User: The target is FliW, a flagellar assembly factor from Clostridium, and the binder is a 79-residue helical minibinder.

Target sequence: MELISPIHGKIQYKKEEVITFKKGIPGCEEYKTYVIKEIEESPFKILQSVQNNELAFIIISPFYVIEDYEIKLSGEIIKNIKIENQKDVMIYSIVNVSSKVENITTNLRAPLVLNIKEKFGEQLIVDKDVYKIKHPLM

Starting design: MISRRDEGREKFSPEELIRILRAAIEAIAAFTGRGYSPEMRRVLDSLERNEPSIARNPRFRRFLRRWLADQRRRARLRR

The predicted pose of the binder on its target:
């Protein structure tokens, strides 16, 4: 499988690496299939649409931002993304970049929850006032 | 002569911190679809001008330290 990134050129991925967001990601709901690309020696990863090569998100683990970060998964989400074992769950938060480096933030309020075994994902809202949409990374 | 405590205290040179952050900023230029937007260009310029401030940023350094600790933990669990 091959995808052309505007910055990275040709990106190759295997079909089994594709993660399906059945509901899409809010704001980009029409794009449901993504791959995660690693950045060498970096905590940052790229969530890249396989349907639109110009659509990608920078993601990080929120556990590196807030040590005791926690989310509660509803029975509905567990069913929707087919979670059978906690070890198969990965949590990411999207990084937002603005014109100033001190304004780089990450969305701790709406993490992405992935089942890395079954390859489904969903963005959910964490009902906790201390988790901000624009939590500083700097 | 490397102790476990020294291993757990990751020392990032200013150059490494800037490289990691630059790589992430360059990765997000993919969102614009056409290279660097004016905002991305301004962020990259800000990196060049603000290297000492970024190198001293305790929040970003803590984020990176947690990442490395987790990478080391995962490496031990695989073996």
């Amino acid at each position: 499988m091959e995808l052309i990134s505007p910055i990275h050129g040709k990106i190759q991925y295997k079909k089994e690496e594709v993660i399906t967001f059945k509901k899409g990601i809010p704001g980009c709901e029409e794009y449901k299939t993504y791959v995660i690309k690693e950045i060498e020696e970096s905590p940052f990863k790229i969530l890249q649409s396989v349907q639109n090569n110009e659509l990608a998100f920078i993601i990080i683990s929120p556990f590196y931002v807030i040590e005791d970060y926690e989310i509660k998964l509803s029975g509905e989400i567990i069913k929707n993304i087919k979670i059978e074992n906690q070890k198969d769950v990965m949590i990411y938060s999207i990084v937002n970049v603005s014109s100033k480096v001190e304004n780089i933030t990450t969305n701790l309020r709406a993490p992405l929850v992935l089942n890395i075994k079954e390859k489904f994902g969903e963005q959910l809202i964490v009902d906790k006032d201390v988790y901000k949409i624009k939590h500083p990374l700097m | 002569m490397i102790s476990r405590r020294d291993e757990g205290r990751e020392k990032f040179s200013p150059e490494e911190l800037i490289r990691i952050l630059r790589a992430a900023i360059e990765a997000i230029a993919a969102f614009t679809g056409r290279g660097y937007s004016p905002e991305m260009r301004r962020v990259l310029d800000s990196l060049e001008r603000n290297e000492p401030s970024i190198a001293r940023n305790p929040r970003f350094r803590r984020f990176l330290r947690r990442w490395l600790a987790d990478q080391r933990r995962r490496a031990r669990l695989r073996r």

What is the site like?

Model: Binder helix 2 lies across target F44, I46 and I58. Helix 3 meets the target loop from V97 to V101, and helix 4 covers target P43, Y64, L137 and M138. All structures and outcomes here come from computation, not experiment.

User: Round one makes S46T and R66E. Binder S46, in helix 3, grazes target V101 and E102. Binder R66, in helix 4, rests against target Y64 and E67 and hydrogen-bonds to the backbone of Y64 and V65. Does predicted affinity go up or down?

Model: Far down, with no reliable bound arrangement predicted, so the start remains the working design. Glutamate cannot donate those hydrogen bonds and may repel target E67, though the threonine could share the blame.

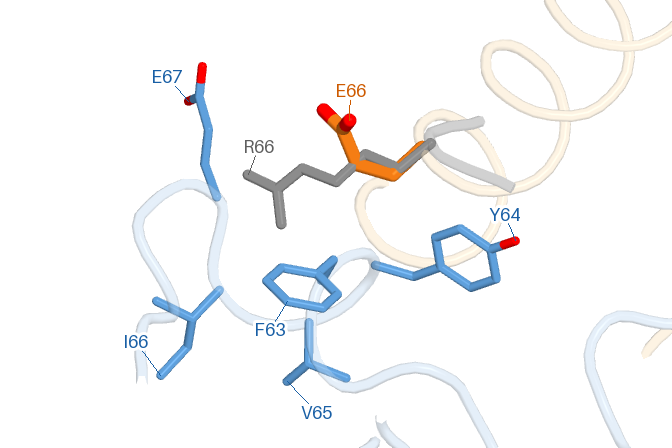
Binder R66E beside target Y64, V65 and E67, with the old side chain gray, the new one orange and target residues blue. Throughout, dashed lines are the polar contacts of just the one model drawn; a bond that most other predictions lack is treated as absent in the text.

User: Next are A24M and D70L. Binder A24, in helix 2, touches target F44, while binder D70, in helix 4, hydrogen-bonds to target Y64. True or false: this variant and the working design should bind about equally?

Model: False; predicted binding is much worse, and the binder cannot be placed with confidence. Methionine may crowd a tight spot, and leucine cannot keep the hydrogen bond. Either could matter.

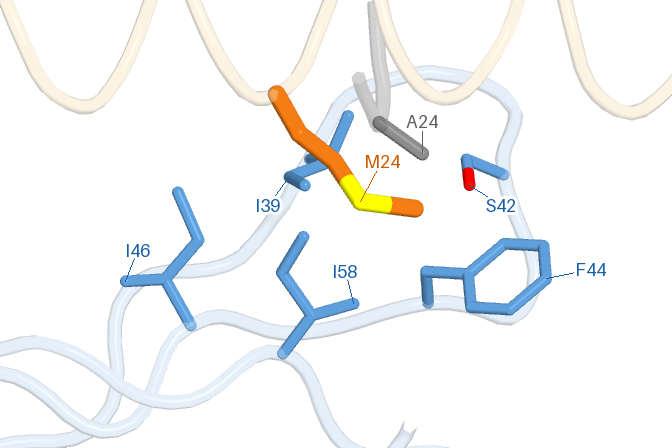
Binder A24M among target I39, F44, I46 and I58.

User: Binder L21, in helix 2, leans on target M138. Does L21A make the binder less sticky?

Model: Yes, far less sticky in the prediction. Alanine keeps no lasting target contact, suggesting that this position needs leucine's nonpolar reach.

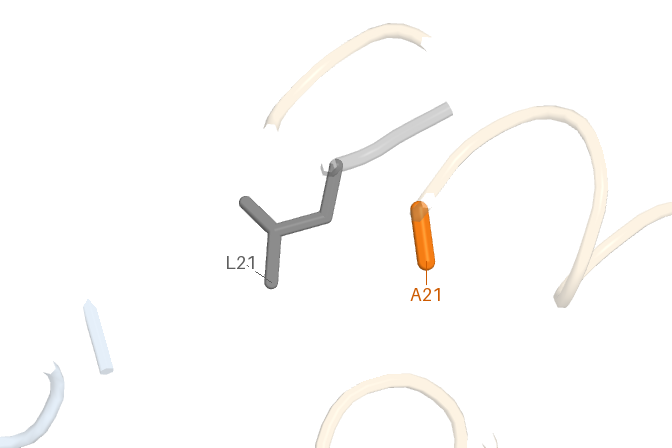
Binder L21A, with the old binder overlaid on the new pose and no target residue near enough to draw.

User: In helix 2, binder I25 touches target V97 and binder F31 brushes target E54. In which direction do I25A and F31L together push binding?

Model: Steeply downward, as modelled. Binder L31 reaches target I11 and I46, but binder A25 has no steady partner and binder F63 loses target F44. The lost packing probably outweighs the gain, although neither change is tested alone.

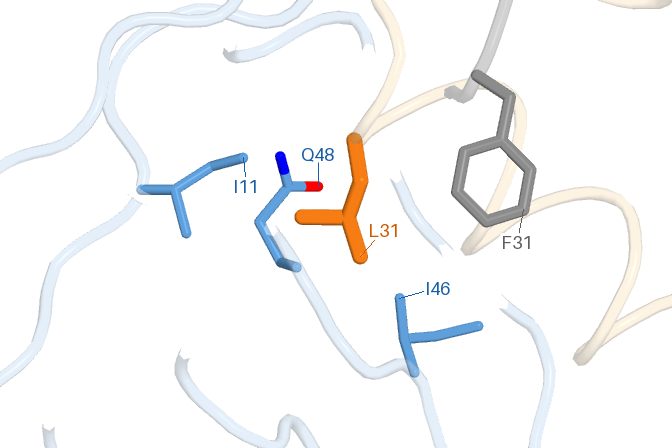
Binder F31L near target I11, I46 and Q48, with the old binder overlaid on the new pose.

User: Binder I28, also in helix 2, sits against target I58. Does I28L undermine what the working design does well?

Model: No, it builds on it: predicted binding improves, and I28L joins the working design. Leucine keeps target I58 and also meets I46, A56 and F57. It is the same size as isoleucine but branches farther from the backbone, which may fit these nonpolar strands better.

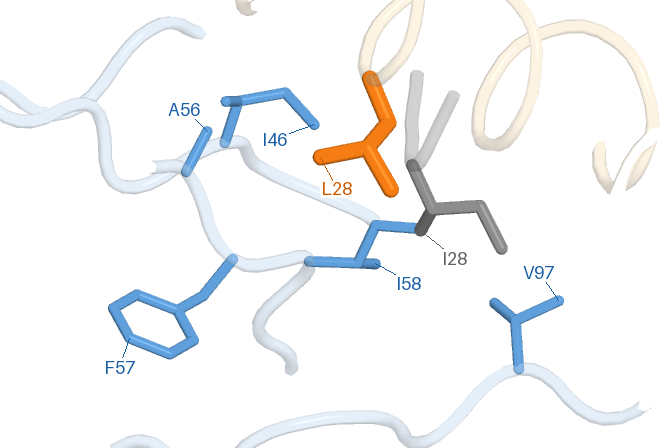
Binder I28L against target I46, A56, F57 and I58.

User: In helix 4, binder F60 touches target F44 and M138, and binder F63 nestles among target P43, F44, I60, Y64, V65 and L137. Is F60W with F63K a help, a hindrance or neither?

Model: A major predicted hindrance, leaving no trustworthy model of the complex. Burying lysine's charge in a greasy pocket is probably costly, and tryptophan may add crowding.

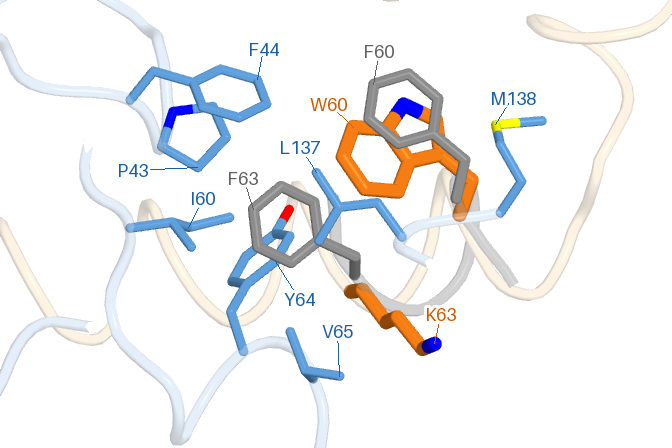
Binder F60W and F63K with target P43, F44, I60, Y64 and M138.

User: Binder A24 contacts target F44, and binder L64, in helix 4, contacts target P43. In your opinion, does A24E with L64I move affinity up or down?

Model: Down, by a large predicted margin. Binder E24 hydrogen-bonds to target H8 and touches target I39, while binder I64 only skims target P43. Other contacts appear, but binder I20 and L21 lose target F44 and M138, respectively. Helix 2 may shift to accommodate glutamate, though L64I could contribute.

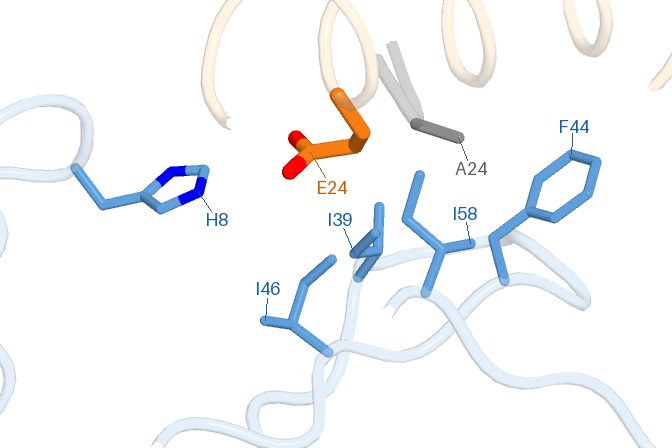
Binder A24E near target H8, I39 and F44.

User: Binder W67, in helix 4, spans target E41, S42, P43 and Y64. Claim: W67L binds about as well as the working design. True or false?

Model: False; it is expected to bind far worse, and no dependable placement emerges. Leucine probably cannot cover the surface that tryptophan's broad rings bridge.

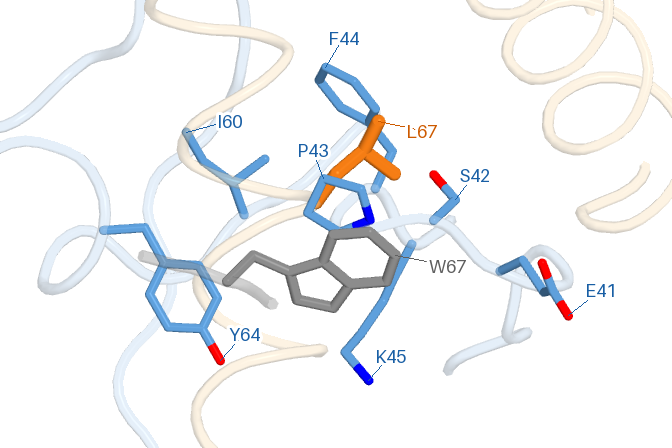
Binder W67L near target E41, S42, P43 and Y64, with the variant overlaid on the earlier design's pose.

User: Binder R4, in helix 1, has no consistent target contact. With R4F, does the binder become less sticky?

Model: Yes, much less, according to the prediction. Phenylalanine finds no steady partner either, so the contacts do not explain this result.

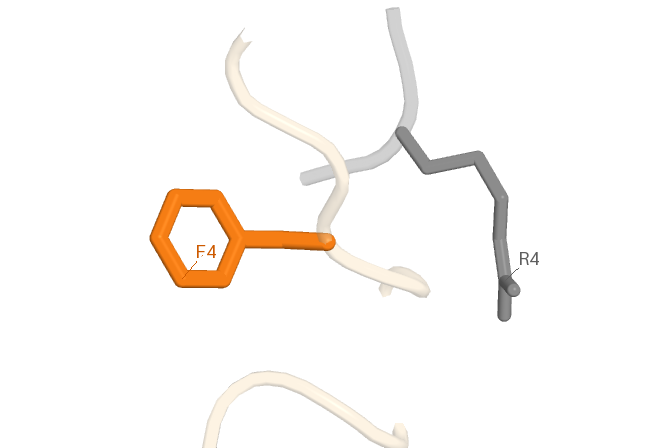
Binder R4F, with the old binder overlaid on the new pose and no target residue within drawing range.

User: Binder I20, in helix 2, touches target F44, and binder loop residue R34 forms a salt bridge with target E54. Which way do I20V and R34K push binding?

Model: Downward, as computed. Valine touches both target P43 and F44, while lysine stays against target E54 without the salt bridge. Losing that charge pairing is a plausible cause, but the two effects cannot be separated.

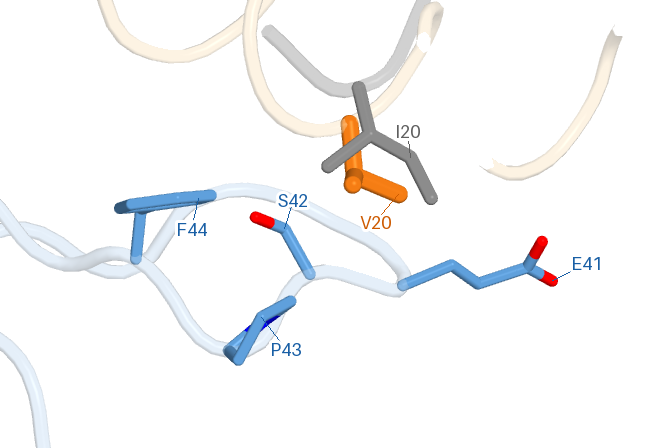
Binder I20V beside target P43 and F44.

User: Binder L47, in helix 3, meets target V101, and binder F60 meets target F44 and M138. Does L47A with F60I undermine the working design?

Model: Yes, predicted binding suffers badly, and the binder's position becomes uncertain. Both changes shrink nonpolar side chains, possibly leaving gaps at the interface.

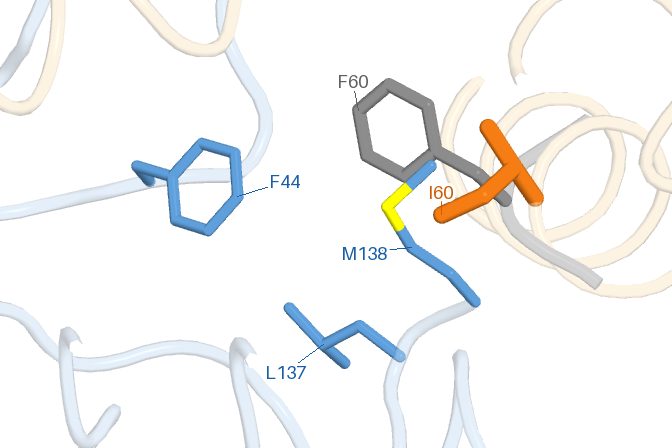
Binder F60I near target F44, L137 and M138.

User: Binder R59, in helix 4, lies along target P136, L137 and M138, hydrogen-bonding to the M138 backbone. Binder R66 bonds similarly to target Y64 and V65. What is your verdict on R59K with R66L: help, hindrance or neither?

Model: A large hindrance in the prediction. Binder K59 still touches target L137 and M138, and binder L66 touches target Y64 and E67, but the backbone hydrogen bonds vanish. Binder F63 also loses target L137. A new salt bridge from binder R62 to target E67 apparently cannot make up for these losses.

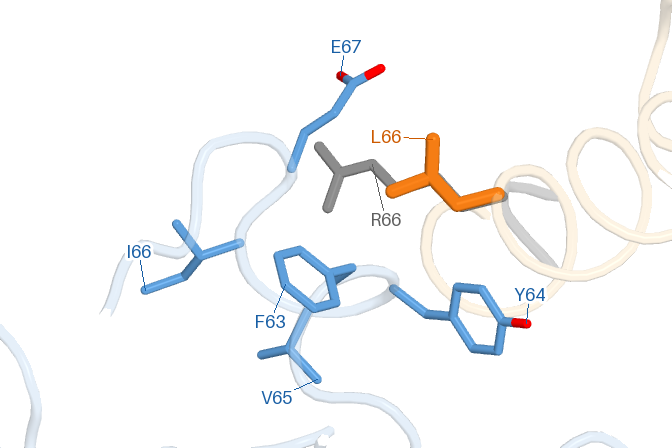
Binder R66L beside target Y64, V65 and E67.

User: In helix 3, binder V43 now contacts target V97 and S99, and binder S46 contacts target V101. Would you expect V43L with S46D to push affinity up or down?

Model: Up, the prediction says, and both changes enter the working design. Binder L43 lines the target loop from V97 through V101. Binder D46 touches target K100 and hydrogen-bonds to the backbone of target V101. Longer nonpolar reach and an acidic group near lysine may both suit this loop, but neither earns sole credit.

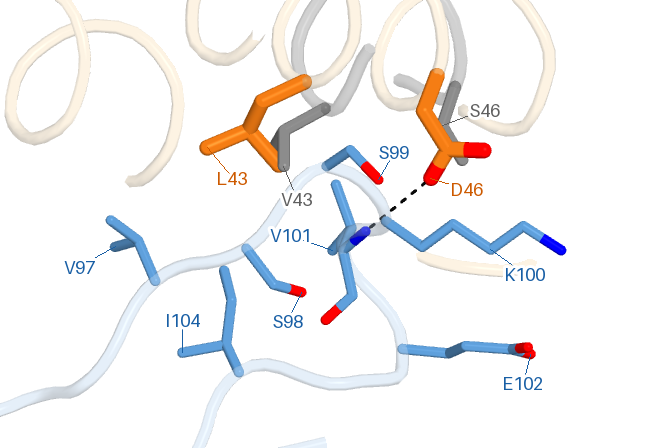
Binder V43L and S46D along target V97, S98, S99, K100 and V101.

User: Next come F63M and W67Y. Binder F63 fills the pocket around target F44 and I60, and binder W67 bridges target E41 through P43 and Y64. True or false: binding stays about equal?

Model: False; modelled binding is worse. Tyrosine keeps those partners and adds a hydrogen bond to the backbone of target S42. Methionine, however, loses target P43, V65 and L137, and binder F60 loses target F44. Despite new contacts from binder L21 and L43, poorer pocket filling may dominate.

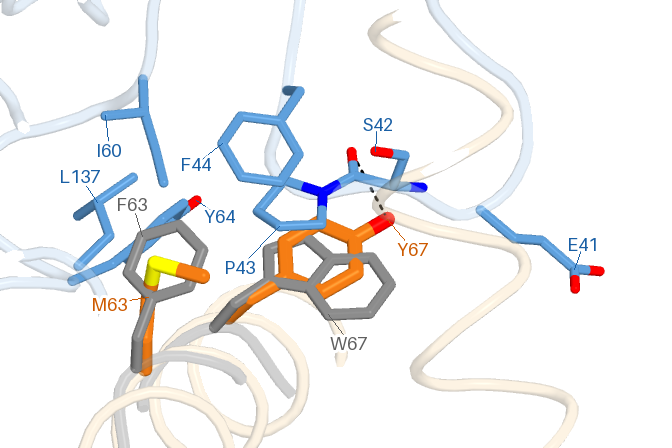
Binder F63M and W67Y with target S42, P43, F44, I60 and Y64.

User: With F63W alone, replacing that same pocket-filling phenylalanine, is the binder less sticky?

Model: Yes, it is predicted to be. Tryptophan hydrogen-bonds to the backbone of target L137 but gives up target V65, and binder F60 again loses target F44. The larger ring system probably disturbs a close fit.

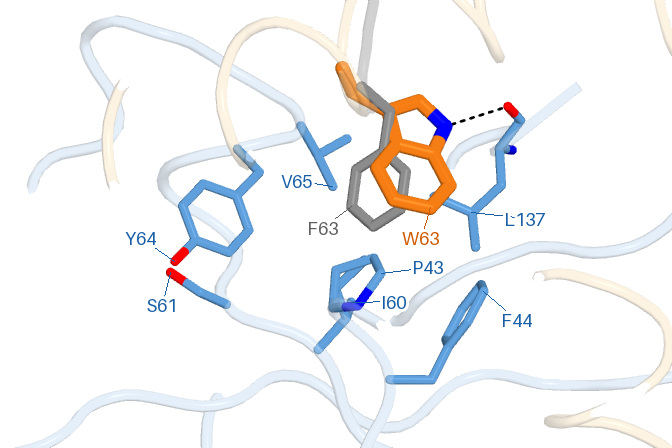
Binder F63W among target F44, I60, V65 and L137.

User: Binder E7, in helix 1, has no regular target partner, while binder R66 holds the backbone of target Y64 and V65. In which direction does E7I with R66W push binding?

Model: Sharply downward in the prediction, with no convincing bound structure. Tryptophan probably cannot reproduce arginine's hydrogen bonds, though an effect of E7I cannot be excluded.

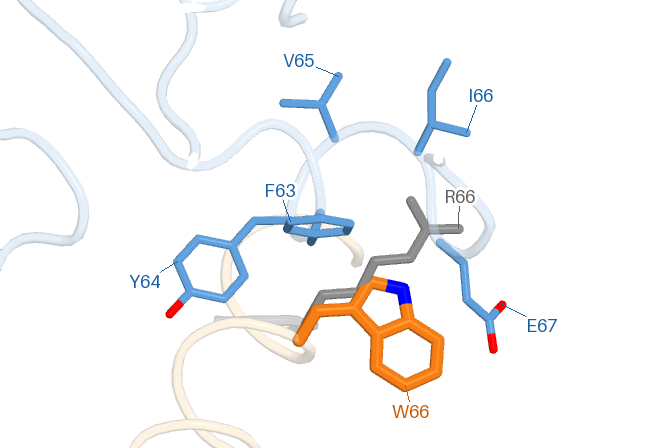
Binder R66W beside target Y64, V65 and E67.

User: Which design comes out best overall?

Model: The one carrying I28L, V43L and S46D. It is predicted to bind far better than the start, with a confidently modelled interface.

Final design: MISRRDEGREKFSPEELIRILRAAIEALAAFTGRGYSPEMRRLLDDLERNEPSIARNPRFRRFLRRWLADQRRRARLRR

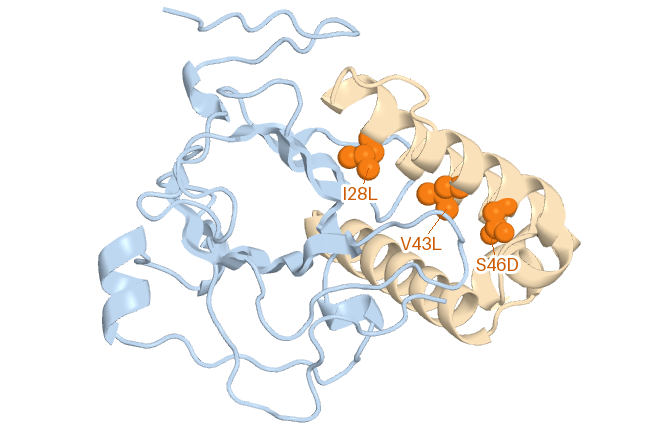
The whole final complex, with the target pale blue, the binder pale orange and the side chains changed by I28L, V43L and S46D as orange spheres.

User: What does this target want from a binder?

Model: The predictions favor closely fitted nonpolar side chains, edged by hydrogen bonds to the target backbone. On binder helix 2, that means L21 reaching target M138 and L28 covering the strand around target I58. On helix 3, they favor binder L43 and D46 as a pair against the target loop from V97 to V101. On helix 4, they favor binder F63 in the nonpolar pocket and a broad aromatic, W67, across target P43 and Y64.

Paired changes suggest, less directly, keeping binder A24 small, L47 and F60 bulky and nonpolar, and R59 and R66 available for backbone hydrogen bonds. The predictions argue against trimming the nonpolar anchors, putting charge or extra bulk in the pocket, and trading established packing for a new hydrogen bond. Even a position without steady target contact, such as binder R4, should not be assumed free to change.